The target was large ribosomal subunit protein uL22 from Spirochaetota: MEAKKGYKAFAKNLPMSPFKIRPIADNIRRKPYSEAIAILENLPNKGAKFLKKVIQSAAANALNQNNMLDEDSLYIKELMVDGGPIQKRMWPRSRGRADRLLKRSSHISVVVEEIGAGE

The starting binder was a 116-residue nanobody: QVQLQESGGGLVQAGGSLRLSCVASGRPLSELVNVWFRQAPGKERKFVAAIWRSWIRYAESVKGRFTISRDNAKNTVHLQMNSLKPEDTAVYYCHSLDLDTHEHYWGKGTQVTVSS

A model of the two together, with the target as the first chain:
């Protein structure tokens, strides 16, 4: 068995809107692994932290399945950000008012692949 | 279609230097990730170095001794190998990856032998 295939990771129900994560994902999609991580480490927001964790999990899965891999030989083959469940919340505002807020969630899936996998 | 041809391999004594070249045809190498792998007899192929735009990475075993570079005018990737050790003995392969299409291209390899 084992034609080449990517190494995967998935995060469900992240407490952040996919609209906030997708622009970050677009910037790192289809890059070498270490470049994507470097970009994410320079971004201070939670969306970058979520993406970093999922991508690092995929790389860890790769190293666990093949301990001869070098992490610097991985690239991001696929990166998808989907909408998850939406929750309605009451949010207090100043001046004694409360608003209804939509609490969106996200799912992130990632596939990393070895740069040399296409033989 | 991309065709890759390595050159510059040979026999060298420990402590010596070699410069490998990989010439490409079909597409500019500047559009691709350009990678050197090596394979010692009876071992799996291992990552050595990669270059993509300004991103450059080395395997830990070669850091400080090997330098990867690209000459866009000649559509060539180089691997400068200094302070060579017998452990560096292997067939060295040039590899290119299109990050958008996931297409992979391989050269046929060049033998590097480091004697003591």
């Amino acid at each position: 068995m084992e034609a080449k295939k990517g190494y995967k990771a998935f995060a469900k129900n992240l407490p952040m809107s996919p609209f906030k994560i997708r622009p970050i994902a677009d910037n790192i999609r289809r890059k070498p692994y270490s470049e994507a991580i470097a970009i994410l480490e320079n971004l201070p927001n939670k969306g970058a932290k979520f993406l970093k964790k999922v991508i690092q999990s995929a790389a860890a899965n790769a190293l666990n399945q093949n301990n001869m891999l070098d992490e610097d030989s991985l690239y991001i083959k696929e990166l998808m950000v989907d909408g998850g469940p939406i929750q309605k919340r009451m949010w207090p505002r100043s001046r004694g008012r409360a608003d209804r807020l939509l609490k969106r969630s996200s799912h992130i899936s990632v596939v990393v692949e070895e740069i040399g996998a296409g033989e | 279609q991309v065709q890759l041809q390595e050159s510059g391999g040979g026999l060298v004594q420990a402590g010596g230097s070699l410069r490998l070249s990989c010439v490409a045809s079909g597409r500019p190498l500047s559009e691709l990730v350009n990678v050197w792998f090596r394979q010692a007899p009876g071992k799996e192929r291992k990552f050595v170095a990669a270059i993509w735009r300004s991103w450059i990475r080395y395997a830990e075993s070669v850091k400080g001794r090997f330098t990867i570079s690209r000459d866009n005018a000649k559509n060539t990737v180089h691997l400068q190998m200094n302070s060579l050790k017998p452990e560096d003995t292997a067939v060295y392969y040039c590899h290119s990856l299109d990050l958008d299409t996931h297409e992979h291209y391989w050269g046929k390899g060049t033998q590097v032998t480091v004697s003591s």

The site spanned the target's Arg30 to Glu35, a loop around Asp72, a strand carrying Tyr75 and Lys77, and the tail from Ile115 to Glu119. The nanobody met it with its CDR loops and part of its framework. Numbering runs sequentially along each chain, not by an antibody scheme, and every change was made in the nanobody. All structures and binding outcomes came from prediction, with nothing measured at the bench.

## Mutant 1

Tyrosine 58 to leucine was paired with leucine 97 to isoleucine. Tyr58, in CDR2, grazed target Asp72; Leu97, in CDR3, rested against target Tyr75 and Ile115. The pair was predicted to impair binding severely. No reliable complex emerged. Isoleucine branches closer to the backbone and may have fitted poorly, though either change could have been responsible.

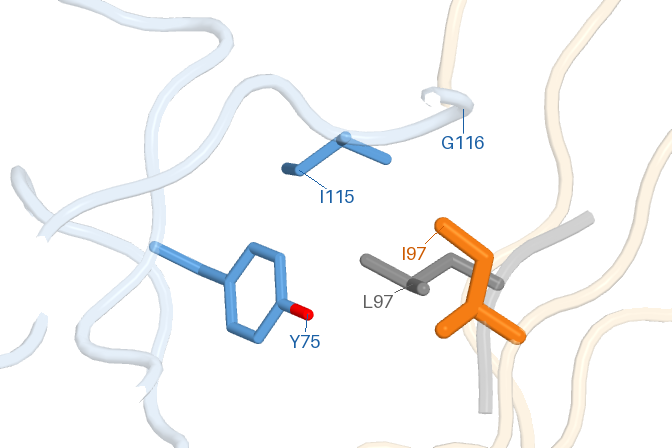
Leucine 97 to isoleucine (old side chain gray, new orange), with target Tyr75, Ile115 and Gly116 in blue. Dashes in these pictures mark polar contacts in a single prediction; the description keeps to bonds found in a majority of the models.

## Mutant 2

This mutant combined tryptophan 52 to glutamate with histidine 104 to asparagine. Trp52, in CDR2, lay against target Lys31 and Pro32. His104, in CDR3, hydrogen-bonded to the target's Ile115 backbone and touched Ala117 and Gly118. Predicted binding was greatly impaired, and the placement became uncertain. Losing a broad ring against proline was one plausible cause.

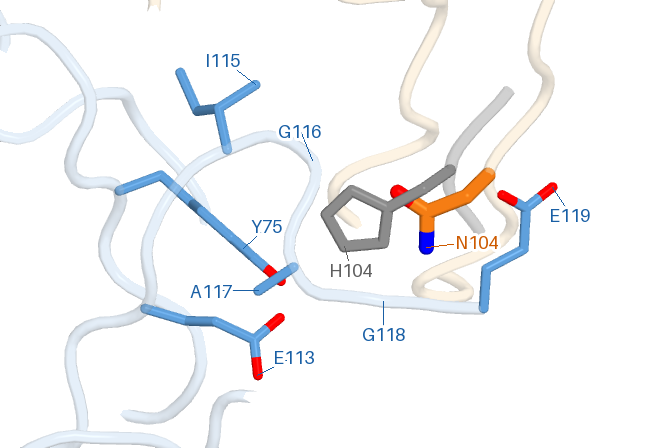
Histidine 104 to asparagine, beside target Ile115 to Glu119.

## Mutant 3

Tryptophan 52 to phenylalanine and leucine 97 to tyrosine altered the contacts with target Lys31 and Pro32, and with Tyr75 and Ile115, respectively. Together they were predicted to impair binding sharply. Without a dependable structure, the smaller ring at 52 and the bulkier one at 97 both remained suspects.

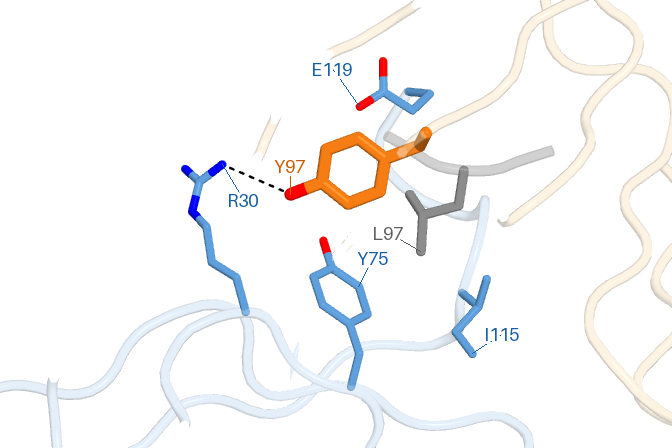
Leucine 97 to tyrosine, near target Tyr75 and Ile115.

## Mutant 4

Arginine 57 to glutamate accompanied histidine 95 to tyrosine. Arg57, in CDR2, formed a salt bridge with target Asp72 and a hydrogen bond with Ser34. His95, in CDR3, touched target Ile115 and Gly116, bonding to the former's backbone. The prediction was heavily impaired binding, with no trustworthy arrangement. Glutamate facing Asp72 would turn attraction into repulsion, although the tyrosine may also have contributed.

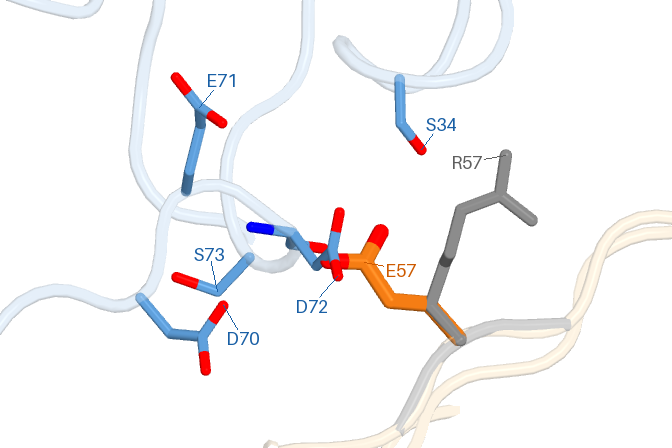
Arginine 57 to glutamate, overlaid on the earlier pose near target Ser34 and Asp72.

## Mutant 5

Next came tryptophan 52 to valine, at target Lys31 and Pro32, and histidine 104 to leucine, along the target's tail. These were predicted to impair binding badly, and the nanobody could not be placed reliably. Valine covers little surface and leucine's side chain cannot hydrogen-bond; either loss could have mattered.

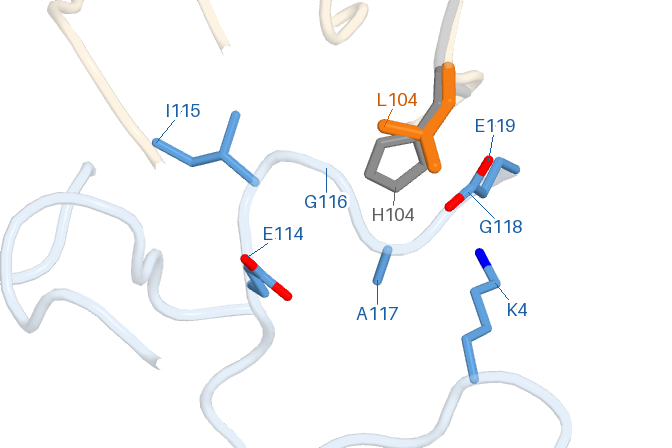
Histidine 104 to leucine, superimposed on the earlier pose along target Glu114 to Glu119.

## Mutant 6

Leucine 97 to arginine was tested alone, at the contact with target Tyr75 and Ile115. It was predicted to impair binding profoundly, leaving no credible complex. A long, charged side chain probably did not suit a hydrophobic spot that leucine had fitted closely.

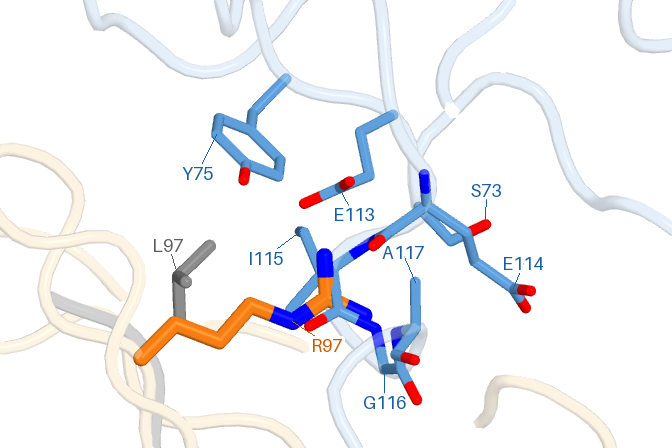
Leucine 97 to arginine, overlaid on the earlier pose near target Tyr75 and Ile115.

## Mutant 7

Histidine 102 to glutamate replaced a CDR3 residue that touched target Lys77 and hydrogen-bonded to its backbone. The change was predicted to impair binding. Despite the nearby lysine, an acid seemed unwelcome, though the structure was too uncertain to show why.

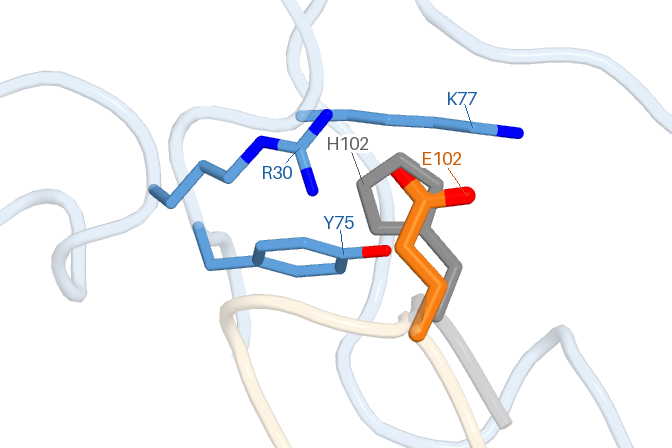
Histidine 102 to glutamate, with target Arg30, Tyr75 and Lys77.

## Mutant 8

Histidine 104 to glutamine, alone, altered the residue bonded to the target's Ile115 backbone. It was predicted to improve binding and gave the new working design. Gln104 lay against target Gly116 and hydrogen-bonded to the Ala117 backbone, while nanobody Leu99 gained contact with target Pro32. The nanobody lost the Val35 contact and His95 hydrogen bond with target Ile115, and the Arg45 salt bridge with target Glu119. Glutamine's reach and flexible amide may have suited the tail's backbone well enough to offset these losses.

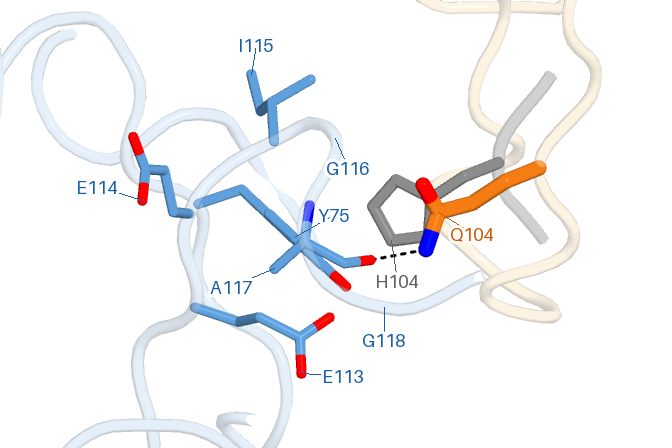
Histidine 104 to glutamine, alongside target Ile115, Gly116 and Ala117.

## Mutant 9

Aspartate 100 to glutamate lengthened a CDR3 side chain that only brushed target Arg30. Predicted binding was essentially unchanged, so Asp100 stayed. Glu100 made fuller contact with that arginine, but evidently the extra reach added little.

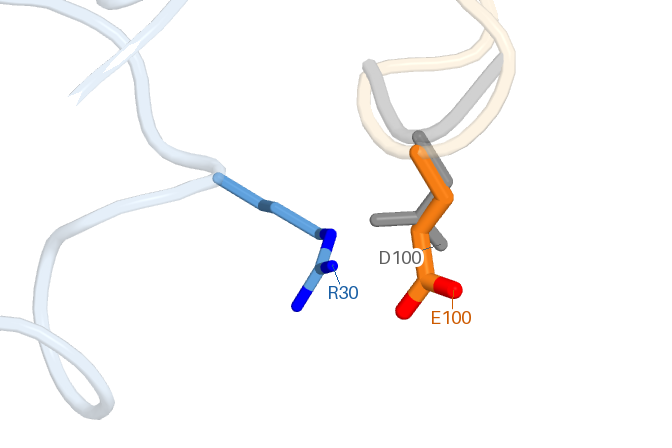
Aspartate 100 to glutamate, next to target Arg30.

## Mutant 10

Valine 33 to isoleucine was combined with histidine 102 to serine. Val33, in CDR1, skimmed target Ile115, and His102 engaged target Lys77. The pair was predicted to improve binding greatly, and both were carried forward. Ser102 hydrogen-bonded to target Arg30 and Tyr75, whereas Ile33 only grazed target Pro32 and Ile115. Nanobody Leu99 traded its packing against target Arg30 and Lys31 for a backbone hydrogen bond to Arg30. Nanobody Phe47 reached target Asp72, and nanobody Arg53 no longer sat near the like-charged target Lys31. The small hydroxyl may have let CDR3 settle better, but neither change was tested alone.

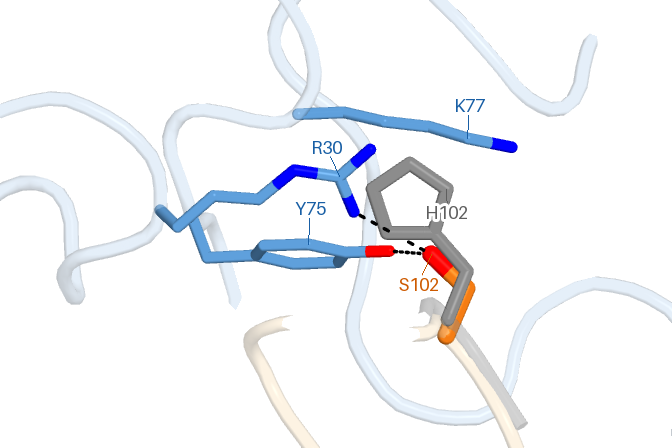
Histidine 102 to serine, among target Arg30, Tyr75 and Lys77.

## Mutant 11

Leucine 99 to tryptophan came with glutamine 104 to tyrosine. Leu99 nestled against target Pro32 and Tyr75, and Gln104 bonded to the target's Ala117 backbone. The two were predicted to impair binding severely. No convincing complex formed; either large ring may have crowded the interface.

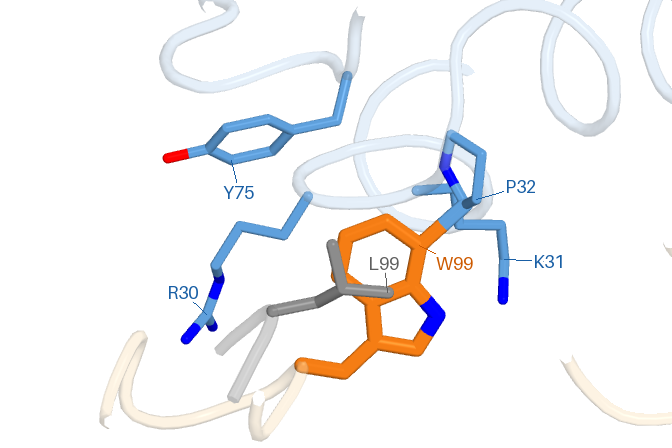
Leucine 99 to tryptophan, near target Arg30, Pro32 and Tyr75.

## Mutant 12

Leucine 97 to isoleucine, against target Tyr75 and Ile115, was now paired with aspartate 100 to serine, at the fringe of target Arg30. Predicted binding was strongly impaired and the placement unreliable. Ile97 had now fared poorly with two different partners, suggesting that shape mattered there as well as hydrophobicity.

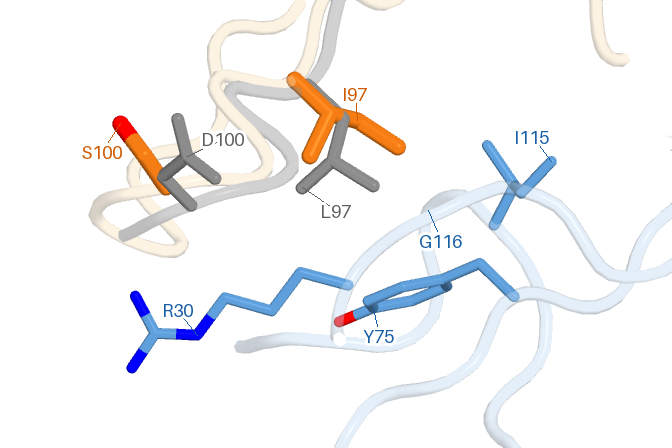
Leucine 97 to isoleucine and aspartate 100 to serine, with target Arg30, Tyr75 and Ile115.

## Mutant 13

This mutant carried proline 28 to serine and serine 102 to aspartate. Pro28, in CDR1, had no consistent target contact; Ser102 bonded to target Arg30 and Tyr75. The combination was predicted to impair binding greatly. Yet Asp102 kept the Tyr75 bond and formed salt bridges with target Arg30 and Lys77. It also approached target Glu113, and that repulsion could explain why both acids at 102 fared poorly. Ser28 made no lasting contact, but losing proline may have loosened its loop.

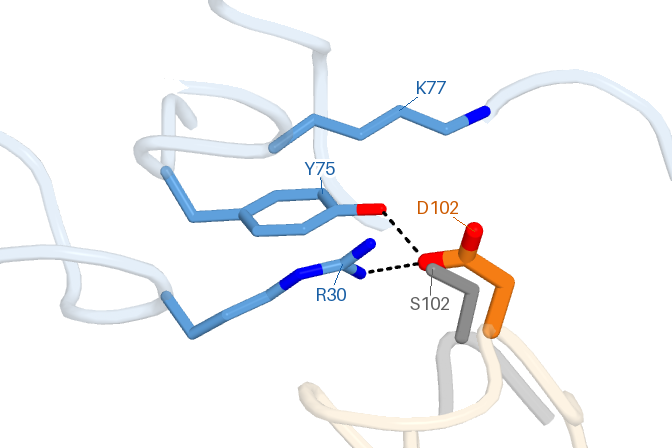
Serine 102 to aspartate, facing target Arg30, Tyr75 and Lys77.

## Mutant 14

Valine 35 to methionine joined leucine 97 to glutamine. Val35, in CDR1, lightly touched target Ile115, while Leu97 contacted both Ile115 and Tyr75. A large impairment of binding was predicted, without a dependable pose. A polar amide probably suited this patch poorly, though the longer methionine could also have interfered.

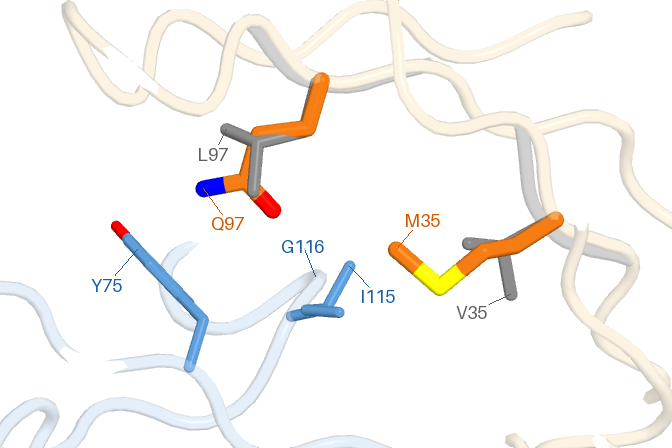
Leucine 97 to glutamine and valine 35 to methionine, overlaid on the earlier pose near target Tyr75 and Ile115.

## Mutant 15

Tyrosine 58 to histidine and aspartate 100 to glutamine replaced residues in glancing contact with target Asp72 and Arg30, respectively. They were predicted to improve binding, and both entered the working design. His58 remained peripheral, while Gln100 lay against target Arg30. Glutamate had made that contact without benefit, so the gain may have come from removing the charge or from His58.

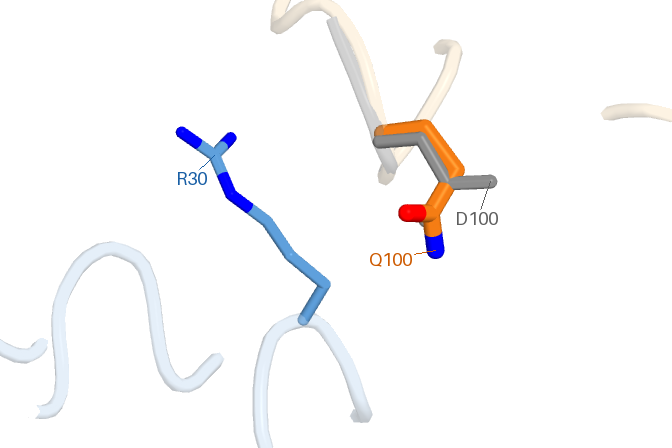
Aspartate 100 to glutamine, beside target Arg30.

## Mutant 16

Threonine 101 to arginine changed a CDR3 residue that skimmed target Arg30. It was predicted to impair binding. Arg101 found no stable partner on the target, perhaps because the two arginines repelled each other.

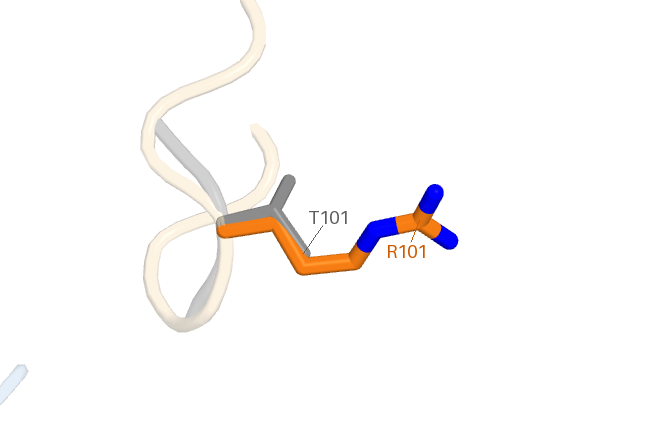
Threonine 101 to arginine, with no target residue close enough to be drawn.

## Mutant 17

Histidine 95 to arginine was paired with leucine 99 to phenylalanine. His95 touched target Gly116; Leu99 met target Pro32 and Tyr75 and bonded through its backbone to Arg30. These changes were predicted to impair binding drastically, and no reliable arrangement remained. Both added bulk, which may have overfilled the contact.

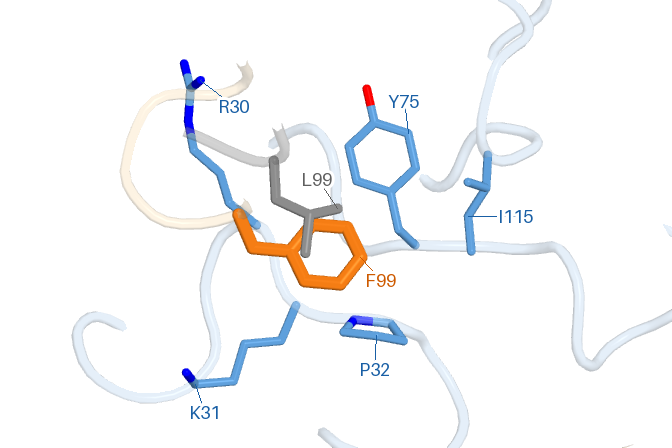
Leucine 99 to phenylalanine, near target Arg30, Pro32 and Tyr75.

## What the target favored

The best design was mutant 15, carrying Ile33, His58, Gln100, Ser102 and Gln104. It had a confidently modelled interface and was predicted to bind far better than the start.

Its sequence was: QVQLQESGGGLVQAGGSLRLSCVASGRPLSELINVWFRQAPGKERKFVAAIWRSWIRHAESVKGRFTISRDNAKNTVHLQMNSLKPEDTAVYYCHSLDLQTSEQYWGKGTQVTVSS

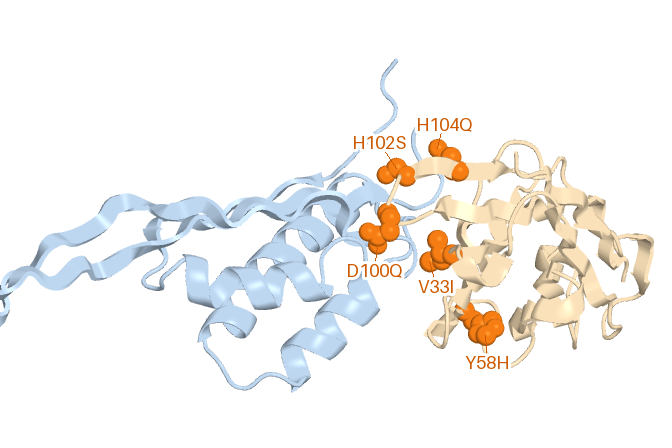
The final complex, with the target pale blue, the nanobody pale orange and the changed side chains as orange spheres.

The predictions favored keeping the nanobody's hydrophobic contacts: Leu97 against target Tyr75 and Ile115, Leu99 against target Pro32 and Tyr75, and Trp52 against target Lys31 and Pro32. They also favored keeping Arg57 opposite target Asp72 and the compact His95 beside target Gly116. Nanobody Phe47, Trp55 and Trp106 supplied further aromatic contacts but were never varied.

Around that core, the predictions favored neutral polar side chains: glutamine at 104 for the target's Ala117 backbone, serine at 102 for target Arg30 and Tyr75, and possibly glutamine at 100. They argued against acids at 102, arginine at 97 or 101 and, less certainly because those changes came in pairs, other replacements for Leu97, smaller residues at 52, charge reversal at 57 and extra bulk at 95 or 99.